Substitutions in a minibinder against a Bacteroides DUF4325 protein

The target was a DUF4325 domain-containing protein from Bacteroides, and the sequence used may be just one domain of it. Its binding site combined several loops with the faces of neighboring helices.

Target sequence: MTISILSDFNESPGPRYCKQGKASGEEFYHKILNSKFADAIKSKQKLQLNLDGTDGYMSSFWDEAIGNLVFDFSSQKVNEYLEIISKEEPVWKELIFKSIIPEWEERRIKNDTPKKTSQNDHKAWFRLVNGQLEQKIWISSSVV

Starting minibinder, 63 residues: SLELTPEEAEKAYKIVDELLKKGNKEAQNFLYNDSDSADGDSPEVIYYRVAQWFYRREARANR

Co-folded model of the target and the binder:
């Protein structure tokens, strides 16, 4: 299973949050990445992301998209099923696997939930709970 | 490679600087409102990536 950011999402990937602008990491996670990753787990296939061909990325874009992925599926599943192709800019693969995934696993264990800035635009999304994929609108455990 | 030559980087920084002078909200969001999550990147690296992004998007739009 392969997602091309350029052809399947946006030529100019944007900021961290939907509130900050178009084509955000938050939008990419909820619109494309979450459901495709759940499908990869169900089919026992790796999900490959191809980052090449875009206008580039802010590190916050990937921190948000992959951070949410780790929070919902754990680092174990993300390391098992996620593959990154970034030939133009190898730094993104390094950042994702060596920094983002480990740091967000710590947040996941502490139940330090991701912020959602589009208050009602995200449809129900998948999370791995006790080995089962559950799909619903997940409520933050953090006090407002 | 997305690396800019020194000449391209100079053009890219001018583009971002002009956008900021004009009050462009997209540039402001990248540099000022999104920086709290820069994953250990220095301000210089963040600024370069923003400049590169605007430069390449402008080049794509002009093709």
């Amino acid at each position: 299973m392969t997602i091309s950011i350029l052809s399947d999402f946006n030529e100019s990937p944007g900021p961290r949050y939907c509130k900050q602008g178009k084509a955000s990491g938050e939008e990419f996670y909820h619109k494309i990445l979450n459901s495709k990753f759940a499908d990869a787990i169900k089919s026992k296939q790796k999900l490959q992301l191809n980052l090449d061909g875009t206008d580039g990325y802010m590190s916050s874009f990937w921190d948000e998209a992959i951070g949410n992925l780790v929070f919902d599926f754990s680092s174990q599943k993300v390391n098992e099923y996620l593959e990154i192709i970034s030939k133009e800019e190898p730094v993104w693969k390094e950042l994702i696997f060596k920094s983002i995934i480990p740091e967000w696993e710590e947040r996941r264990i502490k139940n330090d939930t991701p912020k959602k800035t589009s208050q009602n635009d995200h449809k129900a999304w998948f999370r791995l709970v006790n080995g089962q994929l559950e799909q619903k609108i997940w409520i933050s455990s953090s006090v407002v | 490679s997305l690396e800019l030559t020194p000449e391209e980087a100079e053009k890219a920084y001018k583009i971002v600087d002009e956008l900021l002078k004009k009050g462009n909200k997209e540039a402001q969001n990248f540099l000022y409102n999104d920086s709290d999550s820069a994953d250990g990147d220095s301000p210089e690296v963040i600024y370069y990536r923003v400049a590169q992004w605007f430069y390449r998007r402008e080049a794509r739009a002009n093709r």

The target's loops supplied E11 through R16, Q20, G53 through M58, E88 and E89, while its helices added polar residues such as S59, S60 and D63 and hydrophobic ones such as W92, L95 and I100. All structures and binding outcomes here were computed, and none came from an assay. Each mutant was compared with the parent, meaning the best design up to that point.

D34Q with D41Y was predicted to weaken binding. In the binder's second helix, D34 had packed against target P15 and hydrogen bonded to S60 and the R16 backbone, whereas the longer, neutral glutamine held no steady contact. The new loop tyrosine rested on target S59, apparently without making up the loss.

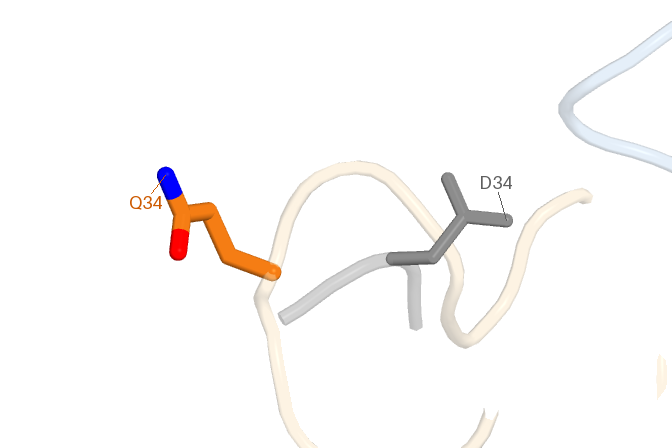
D34Q, with the old binder laid onto the new pose, shows the old side chain in gray and the new in orange, with no target residue (blue in close-ups) near enough to draw. The close-ups each come from a single predicted structure, whose polar contacts are dashed; only those that persist from model to model count as bonds in the text.

E3R with R56Q was strongly disfavored by the calculation. Binder E3, near the N terminus, had no steady contact, while R56 in the third helix had lain against target D55. Removing a positive charge beside that aspartate may have hurt, but the mutant could not be placed reliably on the target, so the cause stayed open.

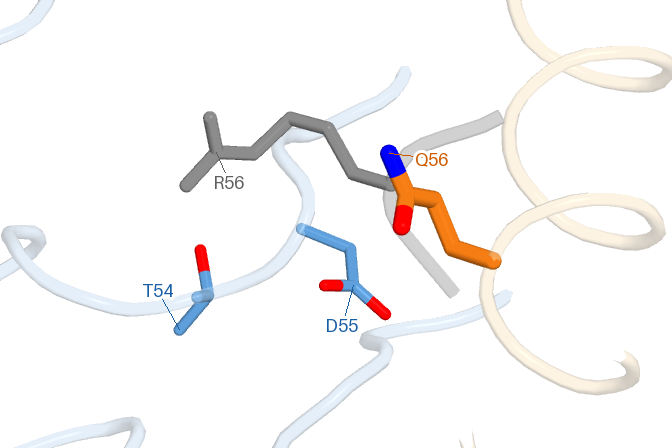
R56Q is shown beside target T54 and D55.

With L2A and D41E, both in binder loops, predicted affinity increased, and this mutant became the parent. Alanine kept the leucine's contact with target E88 and gave up E89. Binder D41 had only grazed target S59, whereas glutamate, one carbon longer, hydrogen bonded to it. The extra reach may have helped, though neither substitution was tested alone.

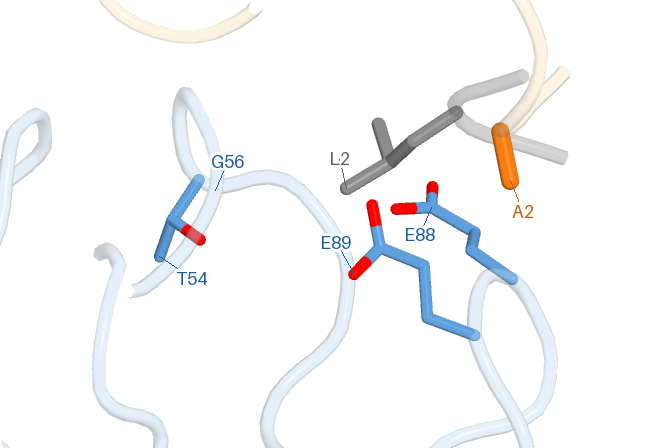
L2A is shown with target T54, G56, E88 and E89.

V50Y with W53Q, both in the third helix, lowered predicted affinity. Tyrosine sat against target M58 as valine had. Binder W53 had covered target S12, P13, D55, G56 and M58 and hydrogen bonded to the P13 backbone. Glutamine kept that bond and added others but packed only against D55 and G56, suggesting that hydrogen bonds were a poor trade for a broad ring.

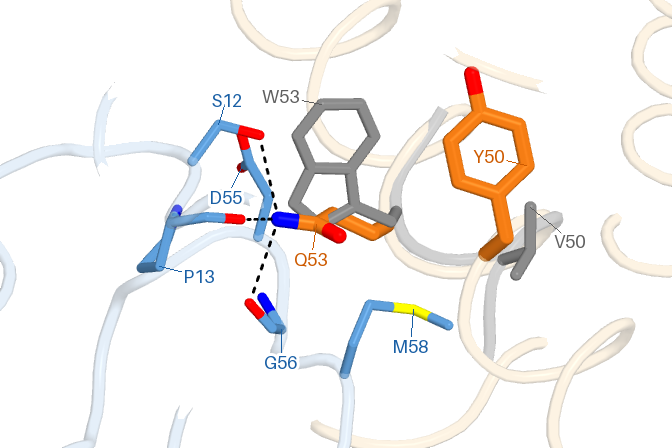
W53Q and V50Y are shown among target S12, P13, D55, G56 and M58.

D34S with D36Q was predicted to weaken binding greatly. Serine, shorter and uncharged, lost the aspartate's hydrogen bond to target S60. Further along the second helix, binder D36 had made a salt bridge and a backbone hydrogen bond with target R16, and glutamine kept neither. New hydrogen bonds elsewhere did not appear to compensate.

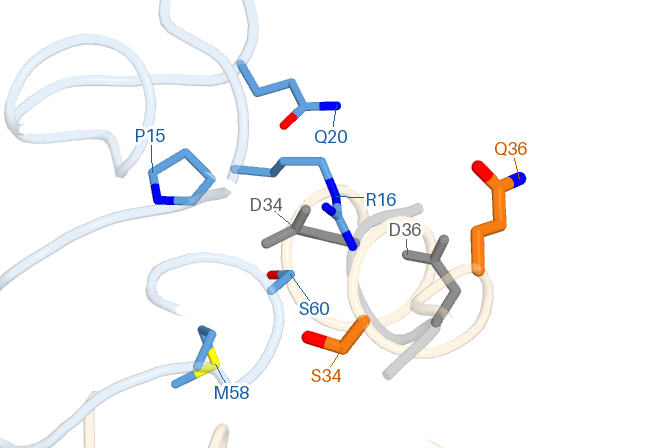
D34S and D36Q are shown with target P15, R16, Q20, M58 and S60.

D34S paired with A38G was disfavored by the calculation, though less severely. Serine again only brushed target S60. Binder A38, in the loop after the second helix, had leaned on target I100, and glycine, lacking the methyl group, merely skimmed S99 and E103. Either loss could have contributed.

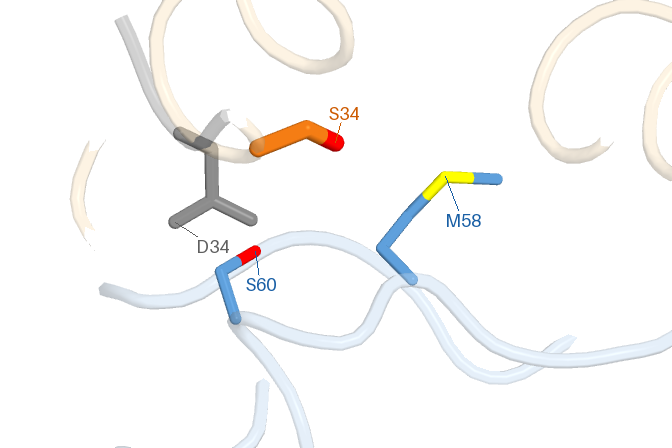
D34S is shown near target M58 and S60, with the old binder laid onto the new pose.

With S1Q and A38S, predicted affinity decreased. The N-terminal glutamine scarcely reached target E88, where serine had made no steady contact. Binder S38 hydrogen bonded to target D63 and E103 but gave up the packing on I100. Both replacements of A38 had lost that contact, which hinted that a small nonpolar side chain suited the spot.

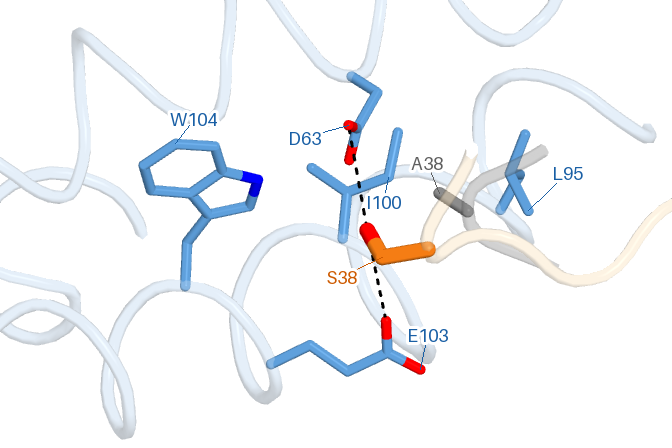
A38S is shown with target D63, L95, I100, E103 and W104.

D34P with Q52D brought a large drop in predicted affinity. Binder D34 had bonded to target S60, while binder Q52 had lain at the fringe of target D55 and E89. No trustworthy complex emerged to show new contacts. Proline could have distorted the second helix, and the new aspartate could have been repelled by those two acidic residues.

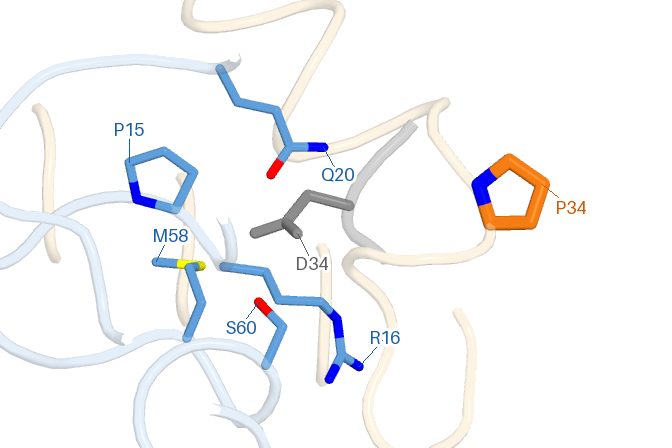
D34P is shown near target P15, R16, Q20, M58 and S60, with the mutant laid onto the parent's pose.

D34W with W53L was predicted to weaken binding sharply. The bulky tryptophan at 34 lost the bond to target S60 and found no lasting contact. Leucine at 53 still met target D55 and G56 but no longer reached S12, P13 or M58, and its side chain could not donate a hydrogen bond. Both losses probably mattered.

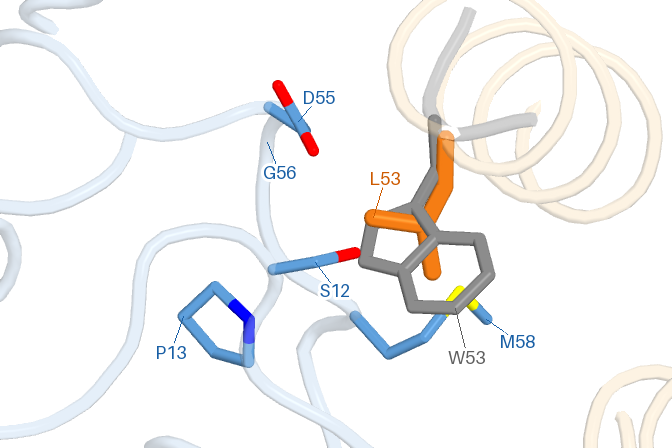
W53L is shown among target S12, P13, D55, G56 and M58.

N29H with R57Y was heavily disfavored by the calculation. In the binder's second and third helices, N29 had rested on target Q20 and R57 on target S12. Rigid rings may have fitted poorly at these polar contacts, but the binding geometry was too uncertain to tell.

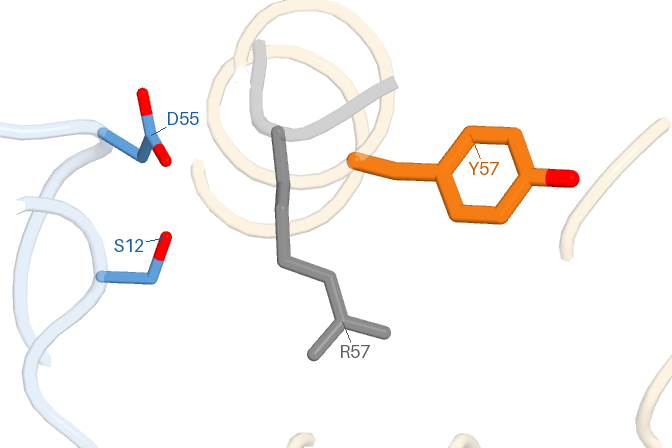
R57Y is shown near target S12 and D55, with the mutant laid onto the parent's pose.

For F30W with R60H, predicted affinity fell steeply. Binder F30 had fitted against target G14, P15 and M58, and binder R60 had formed salt bridges with target E11 and D55 plus a hydrogen bond to the G53 backbone. This mutant also lacked a dependable pose. Tryptophan may have been too bulky, and histidine, short and mostly neutral, was unlikely to span both acids.

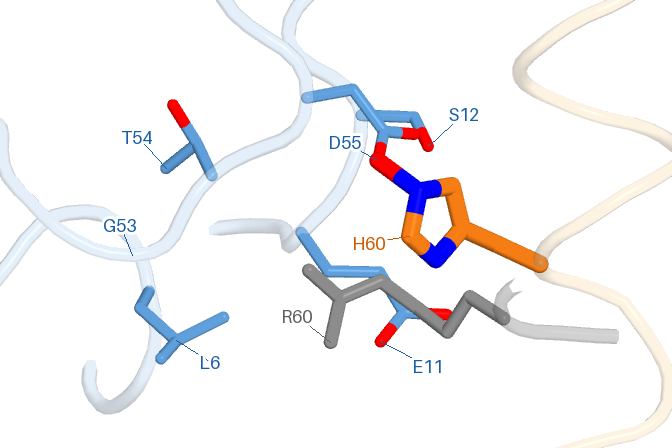
R60H is shown with target L6, E11, S12, G53, T54 and D55.

N33S with R49K greatly decreased predicted affinity. Serine, like the asparagine before it, only grazed target Q20. In the third helix, binder R49 had packed against target W92, whereas lysine just brushed W92 and M58. Since the charge was retained, the loss may have reflected arginine's flat guanidinium group, which lies well against aromatic rings.

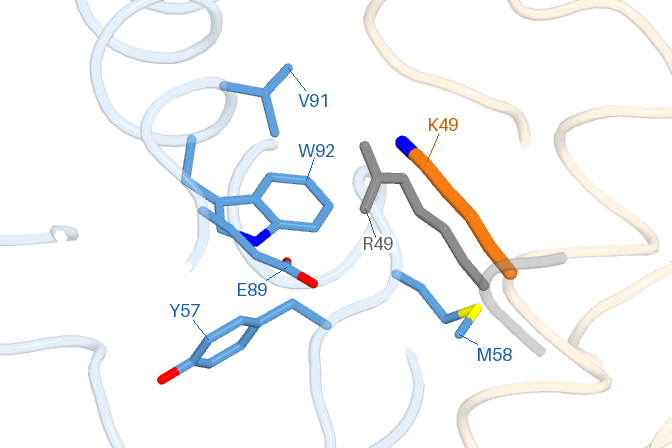
R49K is shown with target Y57, M58, E89, V91 and W92.

Y13K with W53Y left predicted affinity about the same, and the parent was kept. Position 13, in the binder's first helix, made no steady target contact with either residue. Tyrosine at 53 packed against target S12, D55, G56 and M58 and hydrogen bonded to the S12 and P13 backbones. It seemed to do much of the tryptophan's job, although some contacts elsewhere lapsed.

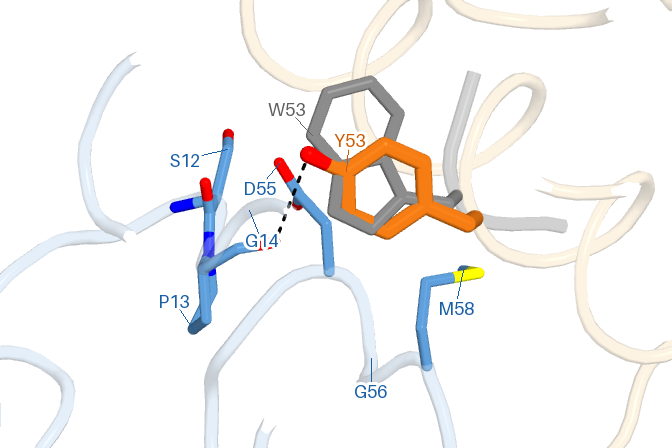
W53Y is shown among target S12, P13, G14, D55, G56 and M58.

When W53Q was combined with R60N, the calculation strongly disfavored the mutant. Glutamine again traded broad packing for hydrogen bonds. Asparagine at 60 hydrogen bonded to target D55 but lost the salt bridges to E11 and D55 and the bond to G53. The drop exceeded that of the earlier W53Q mutant, which suggested that the long, charged arginine mattered.

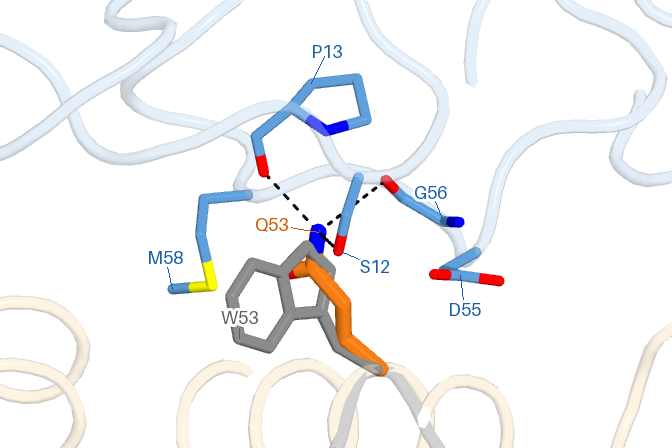
W53Q is shown among target S12, P13, D55, G56 and M58.

N29E with Q52H was predicted to weaken binding. Glutamate kept the packing against target Q20 and added a hydrogen bond, and histidine turned a marginal contact into a hydrogen bond to the target D55 backbone. However, binder D34 lost its bond to target S60 and binder W53 lost contact with target G56, which may have outweighed those gains.

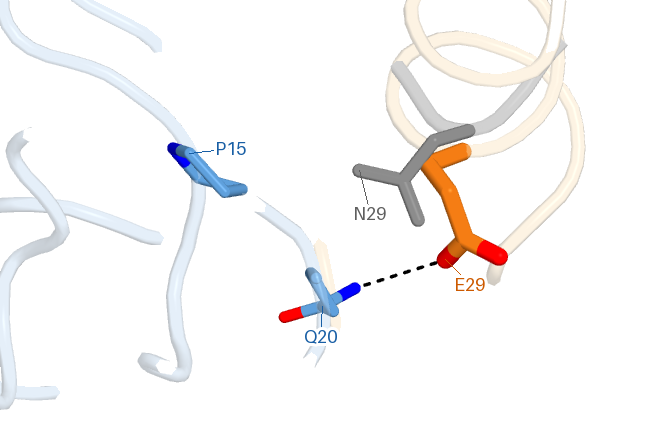
N29E is shown beside target P15 and Q20.

D36Q with D39A was predicted to strengthen binding greatly, and this mutant became the parent. In the binder loop, D39 had held a charge against hydrophobic target L95, whereas alanine packed against both L95 and I100, a plausibly better match. Glutamine at 36 gave up the salt bridge and backbone bond to target R16, while binder N33 gained contacts with target R16 and Q20, and binder D34 with target M58. Binder E41 lost its bond to target S59. Neither substitution was isolated, but the result suggested that D34S had been the main liability in the earlier D36Q mutant.

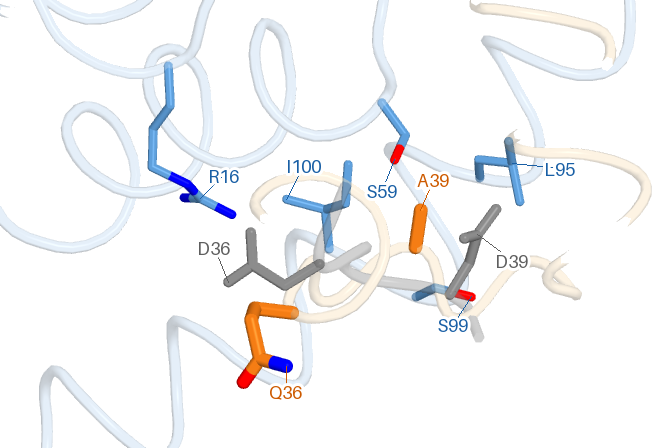
D39A and D36Q are shown with target R16, S59, L95, S99 and I100.

The best design carried L2A, D36Q, D39A and D41E. Its predicted affinity was far above that of the start, and its interface was modelled with confidence.

Final minibinder: SAELTPEEAEKAYKIVDELLKKGNKEAQNFLYNDSQSAAGESPEVIYYRVAQWFYRREARANR

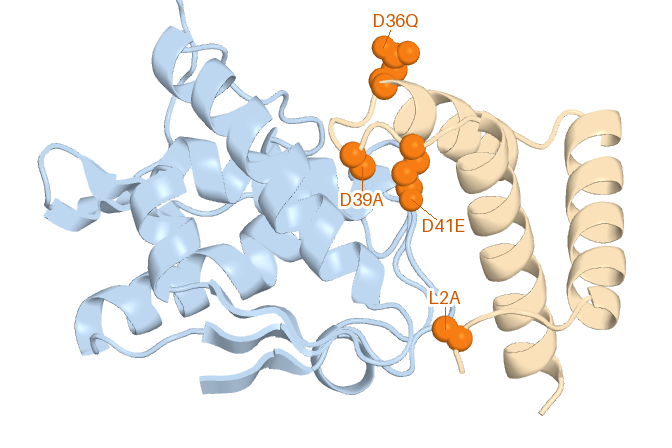
The final complex is shown with the target in pale blue, the binder in pale orange and the side chains that differ from the start as orange spheres.

Taken together, and allowing that substitutions always came in pairs, the predictions favored an aromatic hydrogen bond donor, tryptophan or tyrosine, at binder position 53, between the target loops bearing P13 and D55. They favored keeping arginine at 60 to bridge target E11 and D55, and at 49 to meet target W92 and E89. Binder F30, R56 and R57 also seemed worth retaining, though their mutants gave no reliable poses. Aspartate was preferred at 34, bonded to target S60, as were small nonpolar side chains at 38 and 39, against the target's L95 and I100 patch. The changes to avoid, by these predictions, were replacing binder D34, removing the ring at 53, swapping out the interface arginines, and giving up nonpolar packing for extra hydrogen bonds.